Biochemist: The target's only tryptophan lies in the site we are looking at. The protein is a 3-hydroxymyristoyl/3-hydroxydecanoyl-(acyl carrier protein) dehydratase from Bacteroidota, and its partner is a 90-residue minibinder.

Target: MKYIPQGPPFVMIDELLRTGDTETLTAFTVREGHLFVDNGHFTEPGLMENMAQTAAAGMGKKAEDNQEPVRVGFIGAIKNWQLHRLPVIGDTLNTRISVLHQVMNAHIVQAVITCGGAPVAEAEFKIFLQEA

Starting binder: QYIRKLDEEEAFKLFLLSRAKLFIFVLMEDEGMSEEEAKKVVEKGVKKAFKYIEENGKDAIDLLSMFFTPNPNEESIKEFLEAFEKIFSQ

Computed backbone of the complex, before any changes:
């Protein structure tokens, strides 16, 4: 796995459901004992990490499908962070990353997490991809 | 219909906390530190990083983003540990 292959405490994504030109969709089920679970809830830092890992997974899959090197990305900004609720153990999170703009090596993406169709969290990320 | 909003600086700091948990794990697994010791080292580093951001604003965020936000792998974890020592352990 080209992403962080972590055991159960660090698994951030269970399934990469869809990758397209401008969208990536993942699924993740919150489990007891996860690093980002505290008092039965999945925490805000965990939600941010899930968004970042979803973005990385989509970019990595796209690079592989095009037979291109996976480029290292870093997060230069996180904008408009909104938390609607913290998920609980047993919740399945769906995270959608949508590319809003691309200028040179900078990618502005929207990240939206839902659970059962209801909002959980959202933000915009500015991601810089390094030259191969 | 939200319970919390964060500005850019607050959001970046919160993301560093997510990476701090990963780094605690690395110190325990690769360096054999106890959880208590690893937390103490990483939390001290986070405190210095937050102070650095407060003192230097966007310039600090730009530097920290290059070292602490790339998606880690075995090689990048080693580079992170070196950068962590250089920046935070003075």
């Amino acid at each position: 796995m080209k992403y962080i292959p972590q055991g159960p405490p660090f698994v951030m994504i269970d399934e990469l459901l869809r990758t397209g030109d401008t969208e990536t969709l993942t699924a993740f089920t919150v489990r007891e004992g996860h690093l980002f679970v505290d008092n039965g809830h999945f925490t805000e830092p965990g939600l941010m990490e899930n968004m970042a890992q979803t973005a990385a997974a989509g970019m990595g899959k796209k690079a592989e499908d095009n037979q291109e090197p996976v480029r290292v990305g870093f997060i230069g900004a996180i904008k408009n962070w909104q938390l609607h609720r913290l998920p609980v153990i047993g919740d399945t999170l769906n995270t959608r990353i949508s590319v809003l703009h691309q200028v040179m090596n900078a990618h502005i993406v929207q990240a939206v997490i839902t659970c059962g169709g209801a909002p959980v969290a959202e933000a915009e990320f500015k991601i810089f991809l390094q030259e191969a | 219909q939200y319970i919390r909003k964060l500005d850019e600086e607050e959001a970046f700091k919160l993301f560093l906390l997510s990476r701090a948990k990963l780094f605690i794990f690395v110190l325990m697994e690769d360096e054999g530190m106890s959880e208590e010791e690893a937390k103490k080292v990483v939390e001290k580093g986070v405190k210095k990083a937050f102070k650095y951001i407060e003192e230097n604003g966007k310039d600090a965020i730009d530097l920290l983003s290059m070292f602490f936000t790339p998606n880690p792998n075995e090689e990048s974890i080693k580079e992170f540990l070196e950068a962590f020592e250089k920046i935070f352990s003075q």

How do they meet?

Structural biologist: Every structure and outcome here is computed, not measured. The binder's opening loop pairs backbones with the target's Trp81 and Leu83. Its first helix crosses the target's Met48, Glu49 and Phe36, and a later loop lies beside the target's Phe74 and Ile75. Each mutant is compared with the working design, the best so far.

Biochemist: What happens with tryptophan in place of the binder's Tyr2 and aspartate in place of Ala11?

Structural biologist: The pair is predicted to weaken binding greatly, and no reliable pose emerges. Tyr2 originally rests on the target's His84, and Ala11 on its Ile78. Burying a charge beside isoleucine could be costly, but either swap may be responsible.

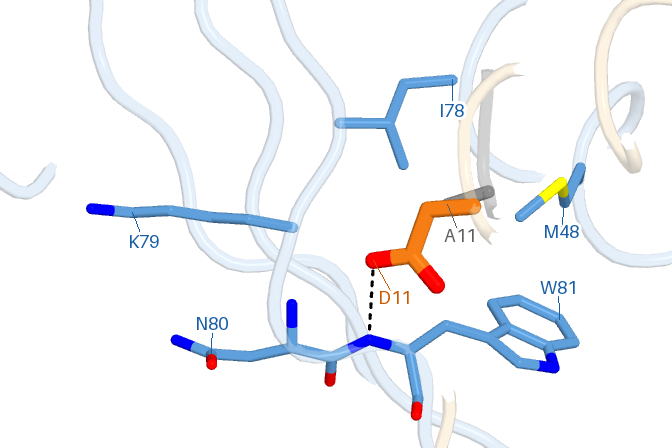
Aspartate in place of Ala11 near the target's Ile78 and Trp81, with the old side chain gray, the new one orange and target residues blue. Only one of the repeated predictions is pictured each time, with dashes for its possible hydrogen bonds; the text goes by what most predictions agree on, which may be fewer bonds.

Biochemist: And tyrosine in place of Gln1, with leucine in place of Ser65?

Structural biologist: That mutant underperforms in silico. Tyr1 keeps the backbone hydrogen bond to the target's His84, and Leu65 reaches its Phe74 and Gln130, where serine only grazes the surface. However, the binder's Thr69 loses its hydrogen bond to the target's Ile75, so the added bulk may disturb that loop.

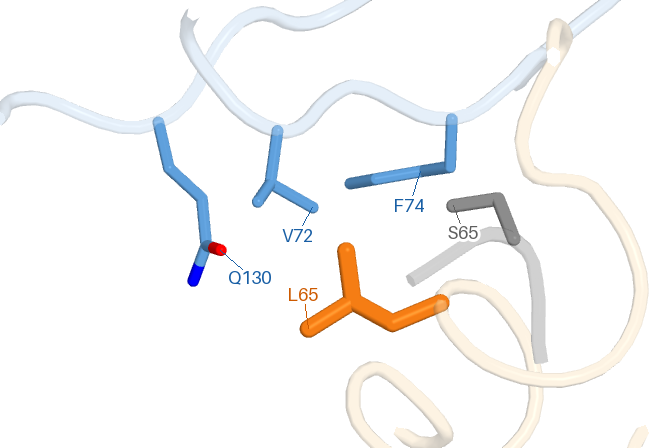
Leucine in place of Ser65 by the target's Phe74 and Gln130, with the old binder overlaid on the new pose.

Biochemist: How about leucine in place of Ser18 and isoleucine in place of Asn71?

Structural biologist: They are predicted to destabilize the complex severely. Both remove hydrogen bonds to the target: Ser18's to Glu49 and Asn71's to Gln53. Ile71 gains a backbone bond to the target's Gly73, but leucine against Glu49 may deprive that carboxylate of a polar partner.

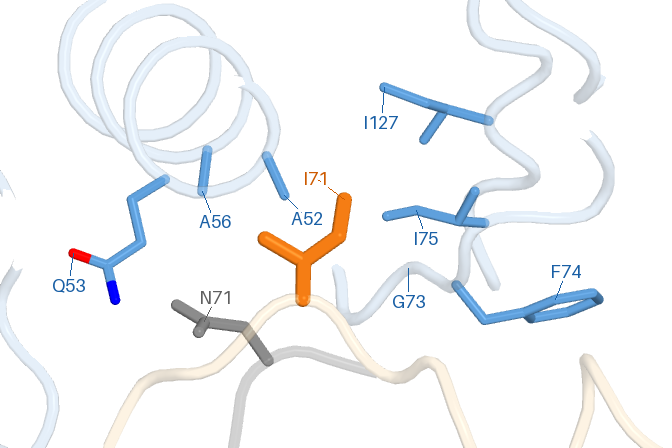
Isoleucine in place of Asn71 among the target's Gln53, Ala56, Gly73 and Phe74.

Biochemist: Arginine in place of Lys21, and methionine in place of Phe68?

Structural biologist: This mutant is predicted to bind more tightly and becomes the working design. Like lysine, Arg21 lies against the target's Leu35 and Phe36, but its guanidinium adds a hydrogen bond to Leu35's backbone and a salt bridge with Asp38. Phe68 has no lasting contact, whereas Met68 pairs backbones with the target's Ile75, which Thr69 releases. Either swap could supply the gain.

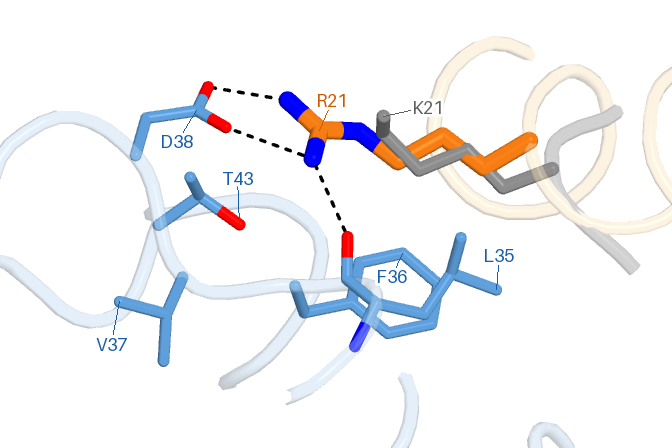
Arginine in place of Lys21 beside the target's Leu35, Phe36 and Asp38.

Biochemist: What of tryptophan in place of Ser18 and valine in place of Met68?

Structural biologist: Binding is predicted to diminish sharply, with no trustworthy pose. Serine fits among the target's Phe36, Pro45 and Glu49, where an indole probably lacks room. Branched valine might also strain the backbone pairing with the target's Ile75.

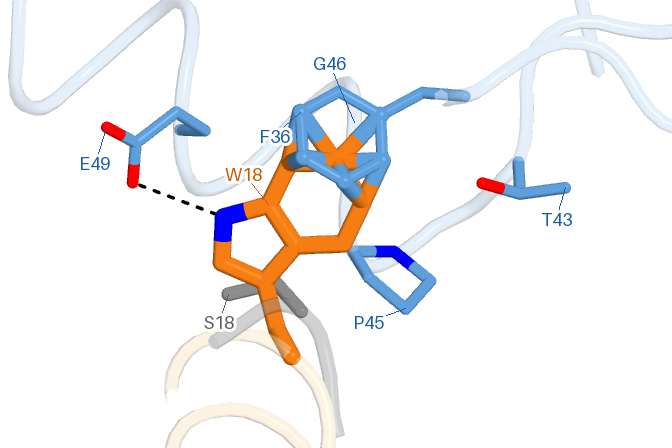
Tryptophan in place of Ser18 near the target's Phe36, Pro45 and Glu49.

Biochemist: Histidine in place of Ser18, with phenylalanine in place of Thr69?

Structural biologist: The mutant underperforms badly in silico. His18 keeps serine's contacts, including the hydrogen bond to the target's Glu49. Phe69 trades threonine's bond to the target's Gly73 backbone for contact with Val72 and Phe74. Crowding is possible, but these contacts do not explain so large a drop.

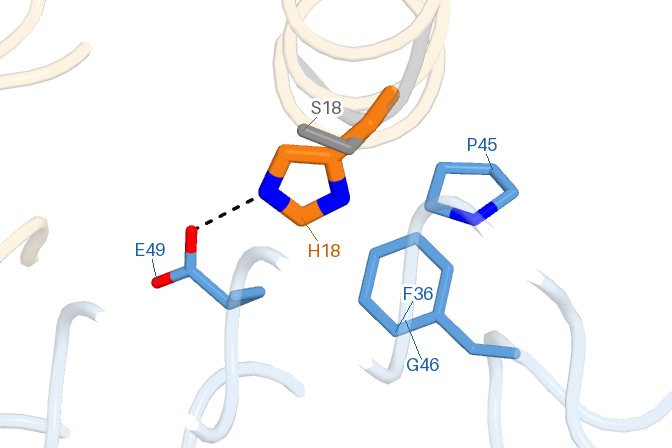
Histidine in place of Ser18 by the target's Pro45 and Glu49.

Biochemist: Isoleucine in place of Leu6, and glutamate in place of Asn73?

Structural biologist: These are predicted to weaken binding. Ile6 retains both backbone pairing and side-chain contact with the target's Trp81, while Glu73 loses asparagine's faint touch on its Phe10. The binder's Met66 and Thr69 lose contacts too, but the cause is unclear.

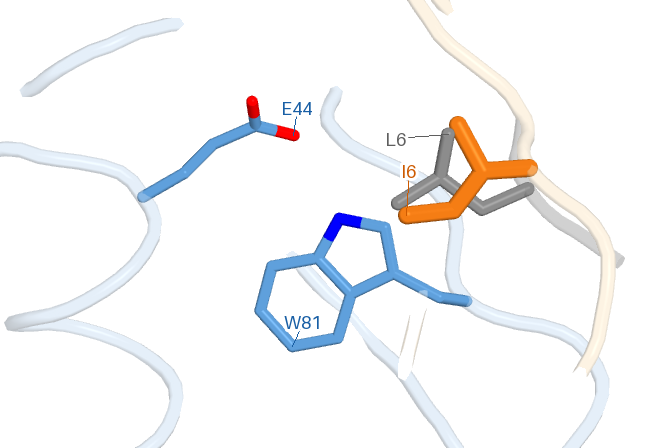
Isoleucine in place of Leu6 next to the target's Trp81 and Glu44.

Biochemist: What about prolines in place of both Phe25 and Thr69?

Structural biologist: Together they are predicted to stabilize the complex, and both enter the working design. Phe25 contacts the target's Pro9 and Phe10, whereas Pro25 meets its Leu35. Pro69 gives up the bond to the target's Gly73 and only brushes it. Meanwhile the binder's Leu14, Leu17 and Ser65 gain the target's Trp81, Pro45 and Phe74, respectively. Proline restricts the backbone, so the pair may reseat the helix and stiffen the loop.

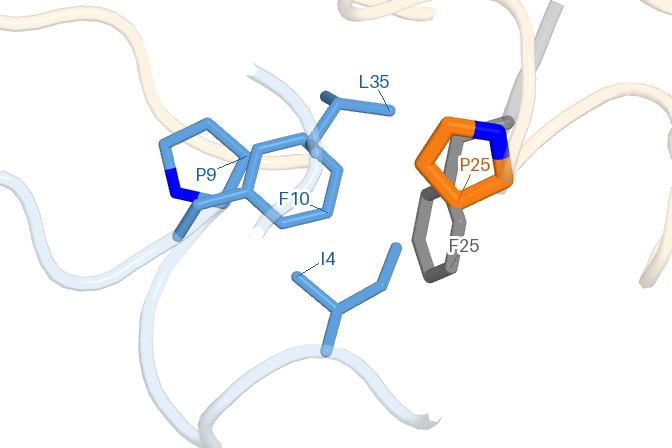
Proline in place of Phe25 near the target's Pro9, Phe10 and Leu35.

Biochemist: Proline in place of Tyr2, and isoleucine in place of Pro25?

Structural biologist: Weaker binding is predicted. Ile25 touches the target's Leu35 just as proline does. Pro2 sits closer than tyrosine to its Gln82 and His84, but the binder's Gln1 loses its backbone bond to His84, which may outweigh that packing.

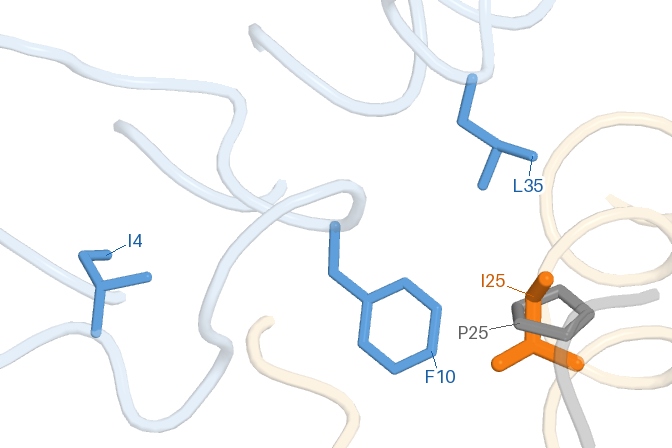
Isoleucine in place of Pro25 beside the target's Leu35 and Phe10.

Biochemist: Threonine in place of Tyr2, with glutamate in place of Ser65?

Structural biologist: This one is predicted to bind far more weakly. Thr2 hydrogen-bonds to the target's His84, but the binder's Gln1 again lets go. Glu65 keeps serine's contact with the target's Phe74 and adds Gly76, placing a charge on a surface that seems ill suited to one.

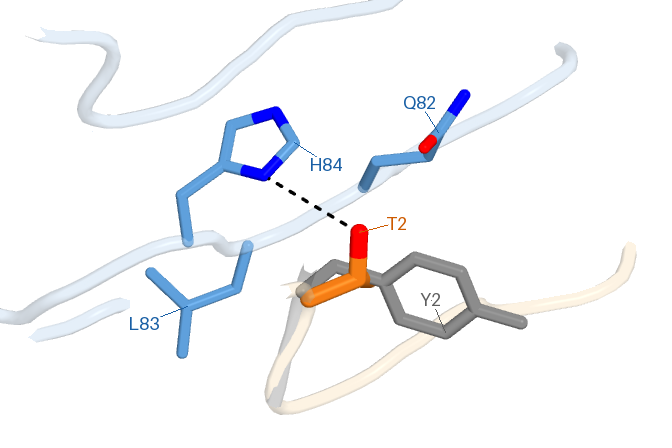
Threonine in place of Tyr2 alongside the target's Gln82, Leu83 and His84.

Biochemist: Leucine in place of Phe15, and phenylalanine in place of Leu22?

Structural biologist: Predicted binding is essentially unchanged, so the working design stands. Leu15 holds the target's Met48, Ile75 and Ile78 but misses Ala52. Phe22 extends beyond leucine's partners, the target's Phe10 and Phe36, to Pro9, Met12, Leu35 and Glu49. A loss and a gain may cancel, or both swaps may be neutral.

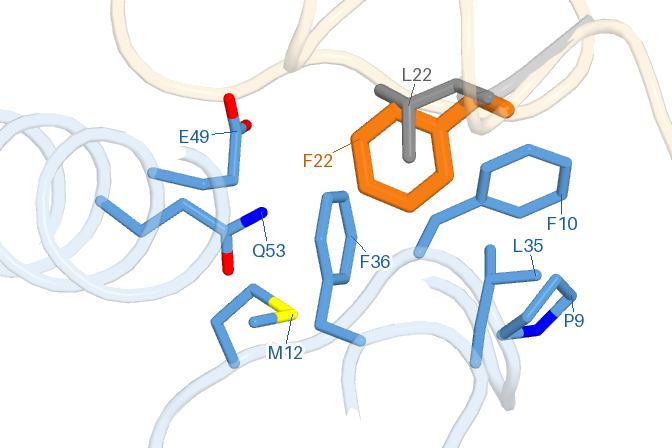
Phenylalanine in place of Leu22 among the target's Phe10, Met12, Leu35 and Phe36.

Biochemist: Leucines in place of Ala11 and Met68?

Structural biologist: They are predicted to diminish binding greatly. Leu68 preserves the backbone pairing with the target's Ile75. Leu11 spreads from the target's Ile78 to Lys79 and Trp81, while the binder's Gln1 and Arg4 lose their backbone bonds. The larger side chain may pry the opening loop away.

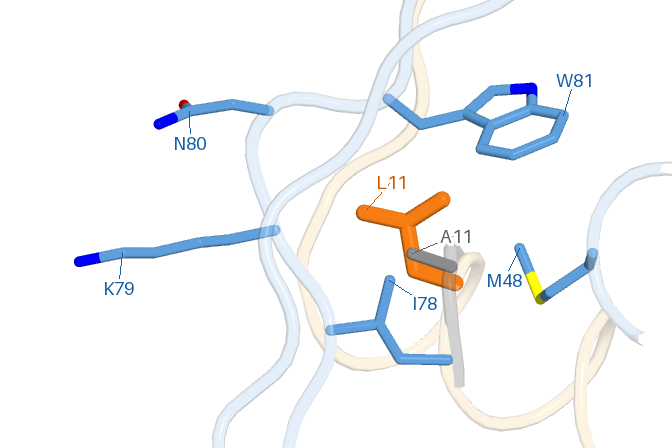
Leucine in place of Ala11 against the target's Ile78, Lys79 and Trp81.

Biochemist: Tryptophan in place of Arg4, along with phenylalanine in place of Leu22?

Structural biologist: The complex is predicted to be destabilized. Phe22 again broadens its contacts. Trp4 still pairs with the target's Leu83 but cannot form arginine's salt bridge with Glu44, and the binder's Gln1 and Ile3 lose backbone bonds. Since Phe22 is tolerated alongside Leu15, Trp4 is the likelier cause.

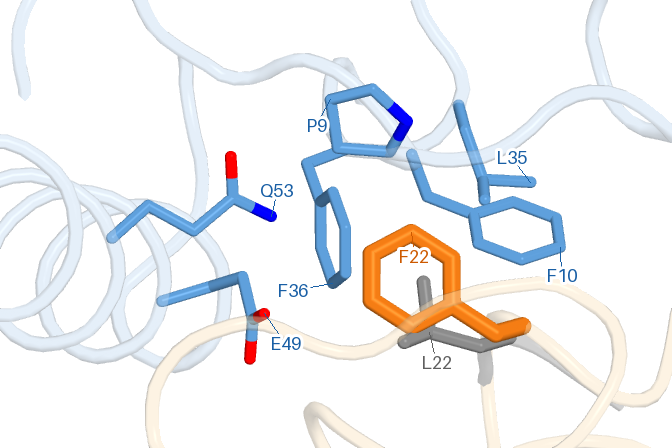
Phenylalanine in place of Leu22 near the target's Phe10, Phe36 and Glu49.

Biochemist: Isoleucine in place of Glu8, and valine in place of Met66?

Structural biologist: That combination underperforms in silico. Ile8 still touches the target's Lys79, and Val66 sits closer than methionine to its Phe74. No contact loss explains this, though glutamate's charge may suit the lysine, and both branched replacements are less favorable in helices.

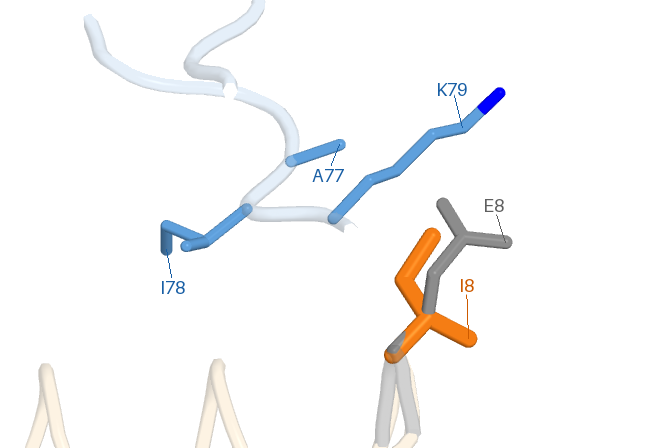
Isoleucine in place of Glu8 beside the target's Lys79.

Biochemist: Asparagine in place of Phe15, with glutamate in place of Ser18?

Structural biologist: Binding is predicted to weaken drastically, leaving no dependable pose. Asparagine probably cannot cover Phe15's greasy patch on the target, around Met48, Ile75 and Ile78. Glu18 would put a negative charge where serine hydrogen-bonds to the target's Glu49, inviting repulsion.

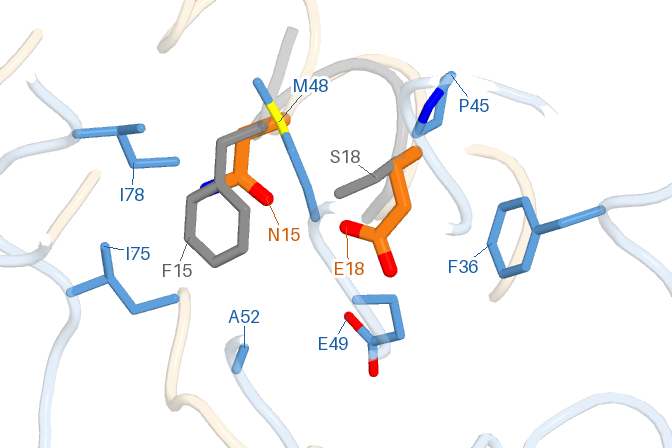
Asparagine in place of Phe15 and glutamate in place of Ser18 near the target's Met48, Glu49 and Ile78.

Biochemist: Phenylalanine in place of Leu14, and leucine in place of Pro70?

Structural biologist: This mutant is predicted to bind more weakly. Phe14 keeps the target's Glu44, Pro45 and Met48 but loses Trp81. Leu70 leaves the target's Met59 and Phe74, reaches toward Ala52 and Ile127, and pairs with Gly73. The binder's Met68 loses its backbone bond, suggesting that the loop shifts unfavorably.

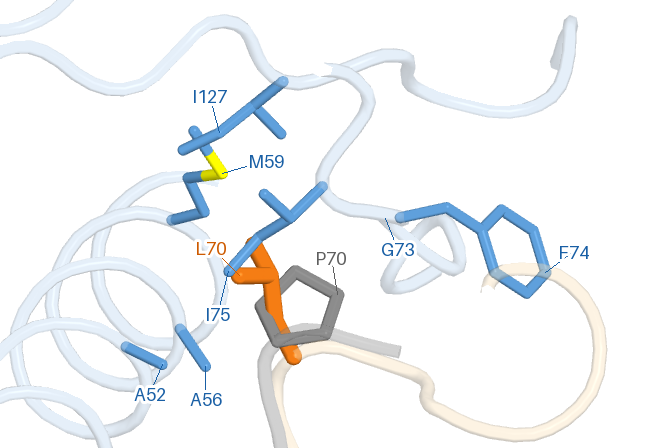
Leucine in place of Pro70 among the target's Ala56, Gly73, Ile75 and Ile127.

Biochemist: Glutamine in place of Leu22, and tyrosine in place of Asn73?

Structural biologist: A large loss of binding is predicted. Neither residue at binder position 73 makes steady contact. Gln22 keeps the target's Phe10 but loses Phe36, and bonds to Glu49 while the binder's Ser18 stops doing so. The binder's Arg21 and Pro25 also lose side-chain contact with the target's Leu35, so a polar group may unsettle this hydrophobic patch.

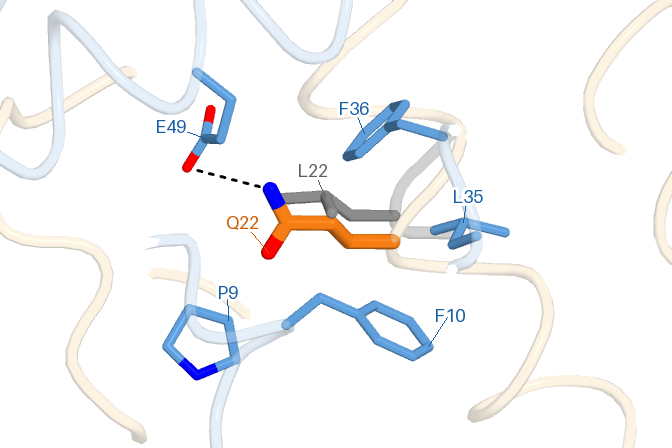
Glutamine in place of Leu22 by the target's Phe10, Phe36 and Glu49.

Biochemist: Which design comes out best?

Structural biologist: The one carrying Arg21, Pro25, Met68 and Pro69. It is predicted to bind far more tightly than the start, with a confidently modelled interface, although Arg21's salt bridge does not persist.

Final binder: QYIRKLDEEEAFKLFLLSRARLFIPVLMEDEGMSEEEAKKVVEKGVKKAFKYIEENGKDAIDLLSMFMPPNPNEESIKEFLEAFEKIFSQ

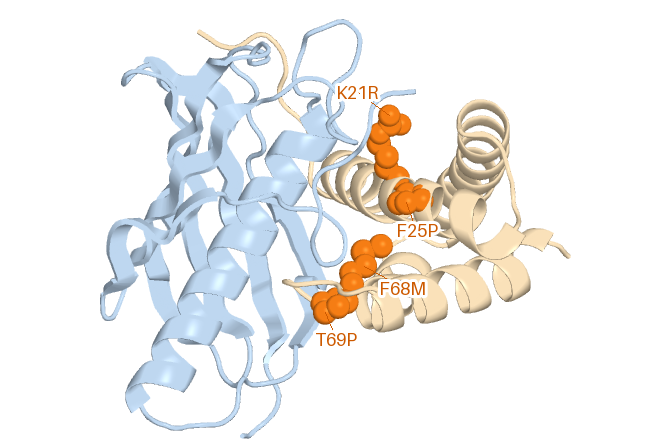
The final complex, with the target pale blue, the binder pale orange and side chains differing from the start as orange spheres.

Biochemist: So what does this target want from a binder?

Structural biologist: With the caution that every swap comes paired, the predictions favor backbone pairing at both ends of the site: binder residues 1, 3, 4 and 6 along the target's Trp81 to His84, and Met68 against its Ile75, with prolines following at 69 and 70.

In between, they favor hydrophobic side chains at binder positions 14, 15 and 22, covering the target's Met48, Ile78, Phe10 and Phe36, and small ones at Ala11 and Ser18. The binder's Arg4 answers the target's Glu44, while Ser18 and Arg19 answer its Glu49. At the target's Leu35, the favored partners are Arg21 and Pro25.

They disfavor bulk or negative charge at binder positions 11, 18 and 65, polar groups at 15 and 22, and extra packing that comes at the cost of the opening loop's backbone bonds.